# A nanobody against a putative pterin-4-alpha-carbinolamine dehydratase

The target is a putative pterin-4-alpha-carbinolamine dehydratase from Flavobacteriia.

Target sequence: MEKLTEVQIAEKLKALPHWTFADGYLVSTFQFNDFKECFSAMSRIAFECESHGHHPDWSNRYNRLLIKLITHDAKGVTQKDFDLAGSIEECMISKG

Starting nanobody, numbered sequentially along the chain: QVQLVESGGGSVQAGGSLRLSCAASGKTEDFIEMGWFRQAPGKEREGVAALIVFFGVKYYADSVKGRFTVSLDNAKNTVYLQMNSLKPEDTALYYCAASKRPVHLARWNRKADYWGQGTQVTVSA

Computed backbone of the complex, before any changes:
Amino acid sequence: MEKLTEVQIAEKLKALPHWTFADGYLVSTFQFNDFKECFSAMSRIAFECESHGHHPDWSNRYNRLLIKLITHDAKGVTQKDFDLAGSIEECMISKG
Amino acid sequence: QVQLVESGGGSVQAGGSLRLSCAASGKTEDFIEMGWFRQAPGKEREGVAALIVFFGVKYYADSVKGRFTVSLDNAKNTVYLQMNSLKPEDTALYYCAASKRPVHLARWNRKADYWGQGTQVTVSA
């Protein structure tokens, strides 16, 4: 899968308002009510990662989650990163 | 109450350097994002640099990449903007911004929860 240009990334980011592009990564930060909710979200995201065959570089501190997406084989951001970012966003939009 | 106070502005010739400081006071331990914005007369406010506090991720506007560096001193609750190779186009009022929520300041069109009063930077040719 081929690395996207910064112009292509900027256009695709219009559909992902909670994500930014920095240092070759798609990046987002999430905040939850507590650790339980953060971990639950991470568990749901993990299922999506396995389905996509694609996994984030991510960090968690209590109720905060940093997610960074890159396609290492392409040495950059590809459509796989955007597809996963979209699935991650769907995990954050739970029906109330 | 949270206060952000900028300092370090001034006049400098093109090619020079300045370091801006933003001292944060009050309940600041839960800041998630901090950043710098600027506004020149007659123009819209634009983003300059931002960082994610706990994770150390830094963002820069294309116009300042390679010339400006944002950093945070947690011990002093102070965010800095090191501005090198200054150009007349960098002339603006520079504002410090912070948020306790992930508002994604690096999208540059987002509003922070807290703003400073600004410090003037003037770069002469």
């Amino acid at each position: 899968m081929e690395k996207l240009t910064e112009v292509q990334i900027a256009e695709k980011l219009k559909a992902l308002p909670h994500w930014t592009f920095a240092d070759g990564y798609l990046v987002s930060t999430f905040q939850f009510n507590d650790f339980k909710e953060c971990f639950s979200a991470m568990s749901r995201i993990a299922f999506e990662c396995e389905s996509h065959g694609h996994h984030p570089d991510w960090s968690n501190r209590y109720n905060r989650l940093l997610i960074k997406l890159i396609t290492h084989d392409a040495k950059g951001v590809t459509q796989k990163d955007f597809d996963l970012a979209g699935s991650i966003e769907e995990c954050m939009i739970s029906k109330g | 109450q949270v206060q952000l106070v900028e300092s370090g502005g001034g006049s400098v010739q093109a090619g020079g350097s300045l370091r801006l400081s933003c001292a944060a006071s009050g309940k600041t331990e839960d800041f998630i994002e901090m950043g710098w914005f600027r506004q020149a007369p007659g123009k819209e406010r634009e983003g300059v640099a931002a960082l994610i506090v706990f994770f150390g991720v830094k963002y820069y506007a294309d116009s300042v990449k390679g010339r400006f560096t944002v950093s945070l001193d947690n011990a002093k609750n102070t965010v800095y903007l090191q501005m090198n190779s200054l150009k007349p186009e960098d002339t603006a009022l520079y504002y410090c911004a912070a948020s306790k929520r992930p508002v994604h300041l690096a999208r540059w069109n987002r509003k922070a929860d807290y703003w400073g009063q600004g410090t003037q930077v003037t770069v002469s040719a």

Every structure and outcome here comes from computational prediction, with nothing measured at the bench.

## CDR3 and the target's L13–T20 stretch

Candidate 1 combines V57M, P102Y and R107G, and predicted affinity drops sharply. No reliable complex emerges, so we can only reason from the starting design, which remains the baseline. There, binder R107 hydrogen-bonds to the backbone of target L13, L16, P17 and W19, which glycine cannot reproduce. Binder V57 and P102 also touch the target, so any of the substitutions could contribute.

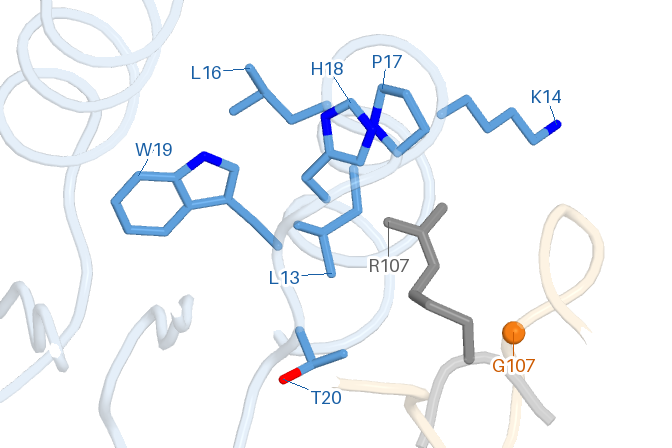
R107G overlaid on the earlier pose near target L13 and L16–T20, with the old side chain gray, the new residue orange and the target blue. Only one of the repeated predictions is pictured each time, with dashes for its possible hydrogen bonds; the text follows the consensus of the predictions, so the two can differ.

Candidate 2 carries R107V and R110Y. Predicted binding is reduced, and the pair is dropped. The pose is again uncertain. Binder R110 has no stable contact to lose, so suspicion falls on position 107, where valine cannot donate arginine's side-chain hydrogen bonds.

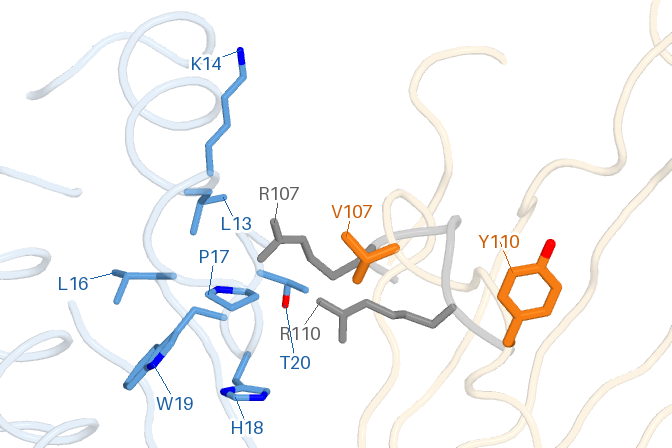
R107V and R110Y overlaid on the earlier pose, with target L13 and L16–T20.

## CDR2 and the target's S59–L66 stretch

With F55Y and K58P, candidate 3 suffers a large decrease in predicted affinity and is discarded. The binder cannot be placed with confidence. Its original F55 lies against target S59, R61, R64 and L66, where an added hydroxyl might not fit. Binder K58 only grazes the target, but proline could distort CDR2.

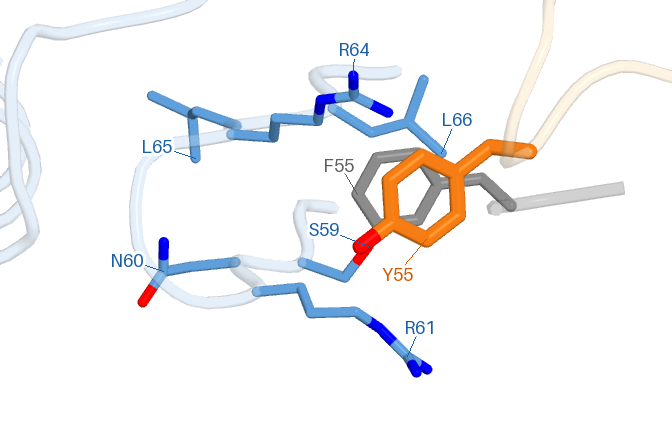
F55Y beside target S59, R61, R64 and L66.

Candidate 4 introduces F54G and K58T, and predicted affinity increases, making it the baseline. Binder position 54 loses its ring contact with target R64 but keeps its backbone hydrogen bond to R61. Binder I32 and V53 gain backbone hydrogen bonds to R64, while T58 stays peripheral. Removing the ring may let the main chain approach that arginine, though the two substitutions are not tested separately.

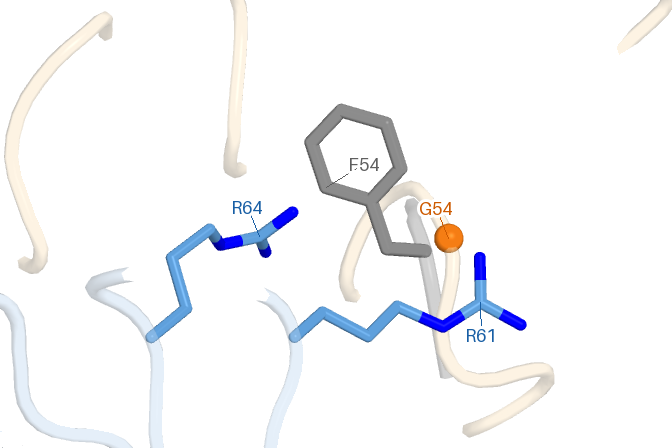
F54G with target R61 and R64.

## Across the three CDRs

E33L, R107A and R110K make up candidate 5, whose predicted binding is greatly reduced. It yields no trustworthy pose and is set aside. Binder E33 and R110 contribute little contact in the baseline, so losing R107's hydrogen bonds to the target backbone is a plausible cause in this arrangement.

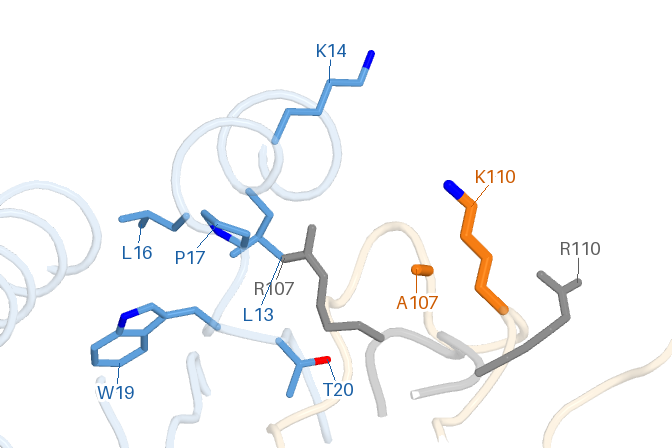
R107A and R110K, with target L13, L16, P17, W19 and T20.

Candidate 6 tries V53P, R101I and A106I. Predicted affinity falls steeply, so the baseline stands. Without a dependable structure, the explanation is tentative. Proline could reshape the binder backbone that bonds to target R64, and isoleucine could crowd target T20 where the small A106 fits.

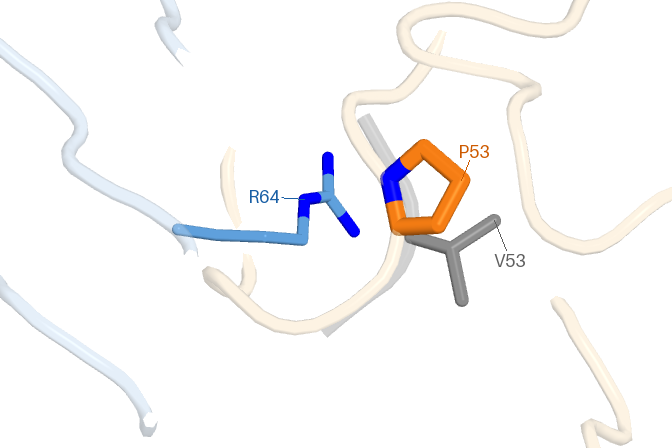
V53P near target R64.

In candidate 7, F55I, Y59W and R107K greatly reduce predicted binding and are rejected. The pose is unresolved. These look like conservative changes, but each reshapes a contact: binder F55 loses its flat ring, Y59 grows against target T20, A22 and V27, and lysine lacks arginine's branched set of hydrogen-bond donors.

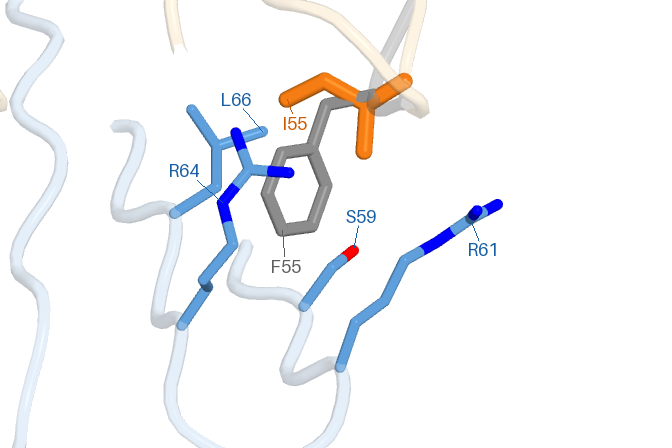
F55I overlaid on the earlier pose, with target S59, R61, R64 and L66.

Candidate 8 pairs G54N with P102I, and the decrease in predicted affinity is large. It has no convincing pose and is not kept. A side chain at binder position 54 may obstruct the approach to target R61 and R64, or branched isoleucine may fit poorly where P102 meets target Q31.

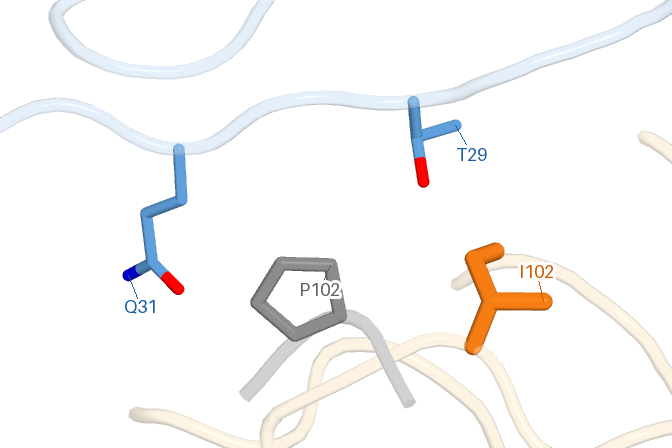
P102I overlaid on the earlier pose, with target T29 and Q31.

## CDR3 around target H18

Candidate 9 brings F31I, P102M and H104N. Predicted binding is improved, and this becomes the baseline. The binder shifts on the target. Its M102 reaches target H18, T20 and T29 and makes a backbone hydrogen bond to H18. Binder N104 trades histidine's contacts with H18 for hydrogen bonds to target T20 and the W19 backbone, while I31 gains a backbone bond to target R64.

Flexible methionine and a compact amide seem to suit this surface, although credit belongs to the whole set. The shift also costs binder R107 its bond to target L13.

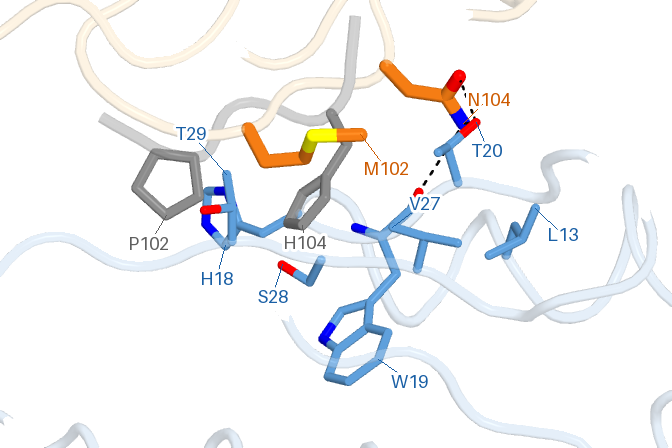
P102M and H104N, with the old binder overlaid on the new pose beside target H18, W19, T20 and T29.

Predicted affinity increases with V103Y and W108M in candidate 10, and both are retained. Binder Y103 rests against target H18, which valine only brushed. M108 gives up tryptophan's contacts with target A10 and L13, while binder N104 gains a main-chain hydrogen bond with P17. CDR3 appears to benefit from engaging this loop, even at the expense of the neighboring helix.

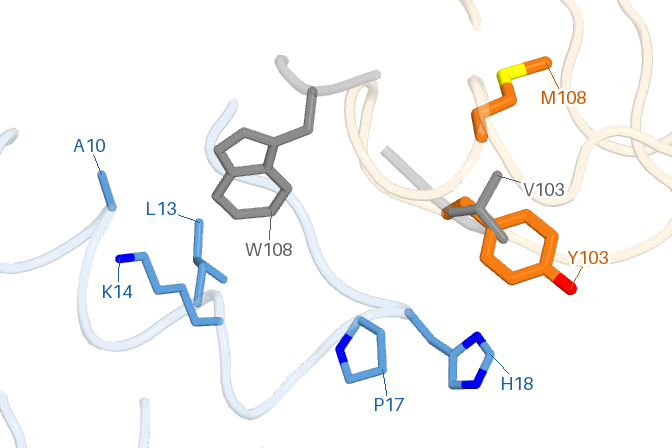
V103Y and W108M, with target A10, L13, P17 and H18.

## The central contacts and their flanks

Candidate 11 combines E29S, V57P and R107A, and its improved predicted binding makes it the baseline. The substituted residues keep their partners: binder S29 grazes target Q31, P57 touches L66, and A107 touches P17. Elsewhere, binder F55 gains target L65, M102 gains S28, and N104 bonds to the L16 backbone.

R107A also appeared in candidate 5, but by now the arginine has lost its hydrogen bonds and N104 serves that loop. The cost of a substitution apparently depends on the pose around it.

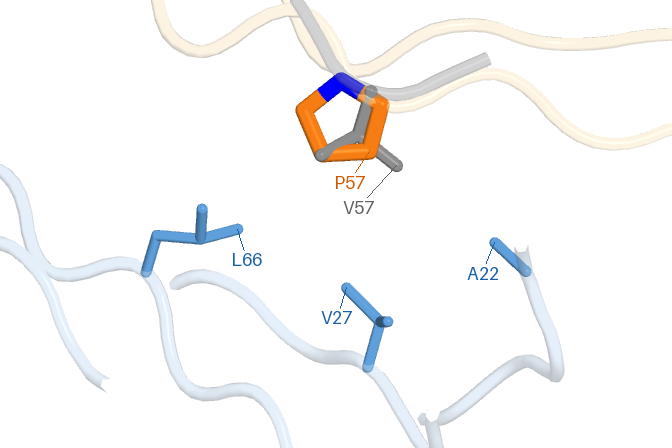
V57P with target A22, V27 and L66.

For candidate 12, I31Y, F55W and A107R bring a large loss of predicted affinity, and none is kept. Binder W55 reaches target N60 but loses L65, while the restored R107 only touches P17. Although Y31 gains a backbone bond to target R64, binder I32 loses that arginine and N104 loses its bond to L16. The larger side chains may push neighboring contacts out of place.

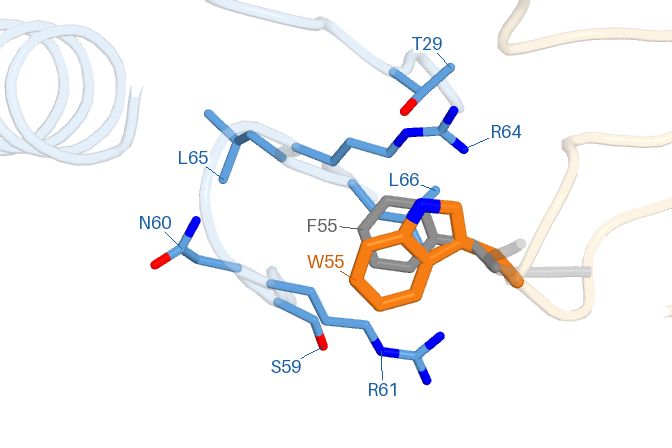
F55W among target S59–R61 and R64–L66.

Candidate 13, with A106D and R110K, leaves predicted binding essentially unchanged, and the baseline stays. Neither binder position holds a lasting contact before or after, which fits the outcome. Binder N104 loses a hydrogen bond to the target P17 backbone at no evident cost.

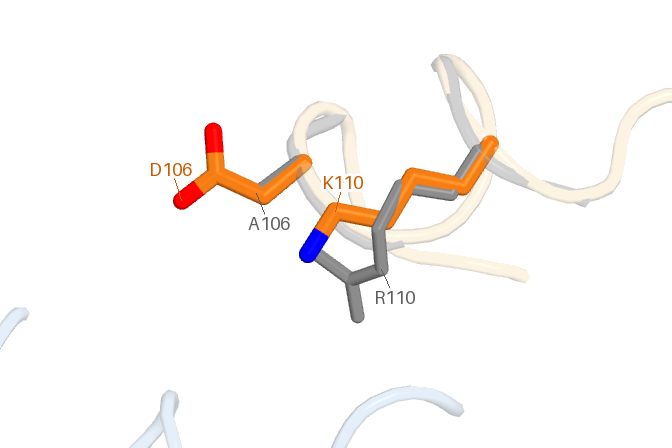
A106D and R110K, with no target residue near enough to draw.

E33L, P57V and K111Y give candidate 14 an increase in predicted affinity, and it takes over as the baseline. Binder V57 touches target L66 just as proline did, positions 33 and 111 make no persistent contact, and binder I32 loses target T29. The contacts do not explain this gain.

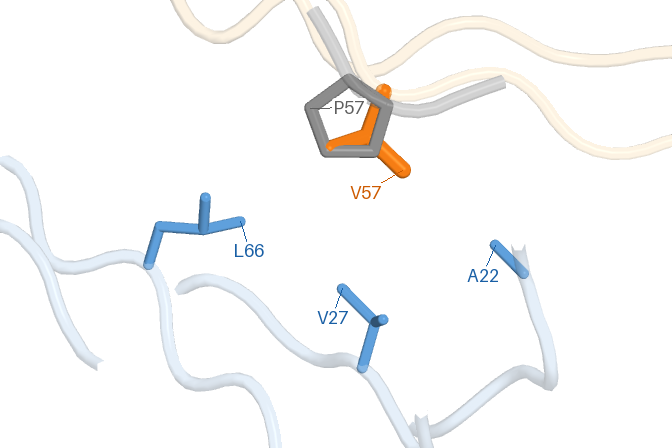
P57V with target A22, V27 and L66.

## Binder F55 and CDR3

Candidate 15 makes F55L and N104D. Predicted binding is greatly reduced, and both are rejected. Binder L55 keeps target L66 but loses R61, R64 and L65, and G54's bond to R61 disappears. Binder D104 keeps the main-chain bond with target P17 but loses the other bonds to L16, P17 and W19. Asparagine's amide can donate hydrogen bonds to backbone carbonyls and aspartate's carboxylate cannot, which probably explains that loss. Both patches suffer, so the blame cannot be divided.

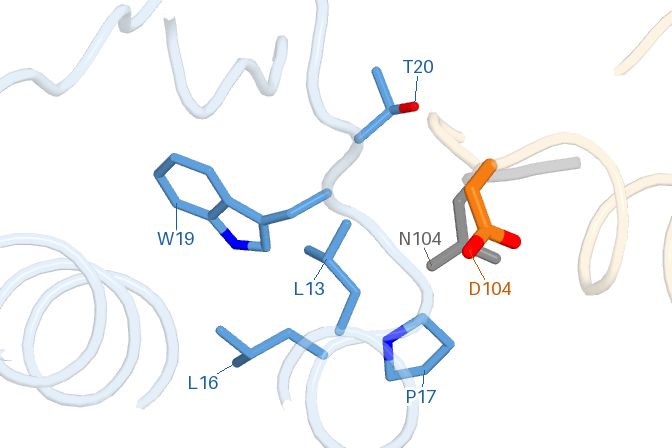
N104D beside target L16, P17, W19 and T20.

With F55I, R101H and A107L, candidate 16 shows a steep decrease in predicted affinity and is discarded. No credible pose is available. Isoleucine may cover less of target R61 and R64–L66 than the phenyl ring does, while the other substitutions could disturb the binder's fit against H18 and P17.

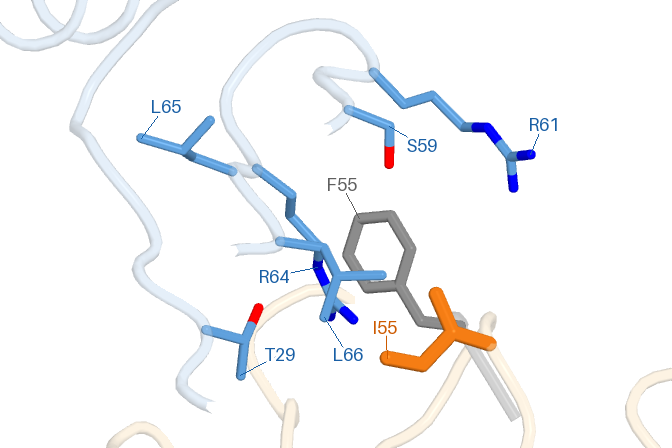
F55I with target R61, R64, L65 and L66.

## What this target wants

The best design is candidate 14, with a confidently modelled interface and far higher predicted affinity than the start.

Final nanobody: QVQLVESGGGSVQAGGSLRLSCAASGKTSDIILMGWFRQAPGKEREGVAALIVGFGVTYYADSVKGRFTVSLDNAKNTVYLQMNSLKPEDTALYYCAASKRMYNLAAMNRYADYWGQGTQVTVSA

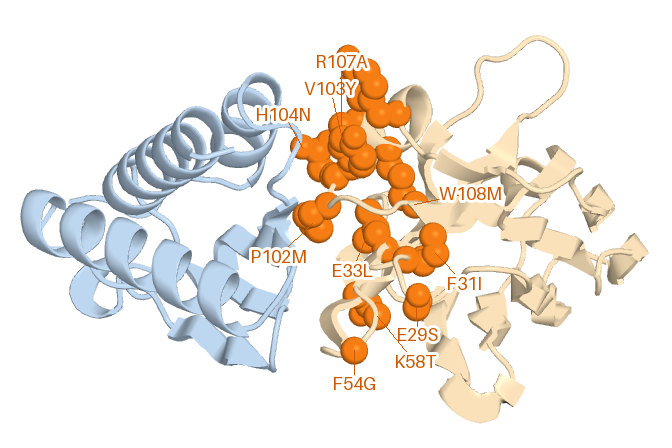
The final complex, with the target pale blue, the binder pale orange and side chains that differ from the start as orange spheres.

At target R61 and R64–L66, the predictions favor phenylalanine at binder position 55, glycine at 54, and an undisturbed backbone at 53–54 that can hydrogen-bond to the arginines. Binder I32 adds contact with R64, and either valine or proline at 57 can meet L66. Every candidate replacing F55 fares much worse, though each also carries other substitutions.

At target L16–T20, they favor a small hydrogen-bond donor at binder position 104, as asparagine provides. Alongside it sit an aromatic Y103 against target H18 and a flexible M102 spanning T20, S28 and T29. Binder position 107 depends on context: arginine appears important in the starting pose, while alanine suffices in the later one.

The predictions argue against proline at binder position 53, an acid at 104, and renewed bulk at 54 or, in the final pose, 107. Because substitutions always arrive in groups, these preferences remain inferences.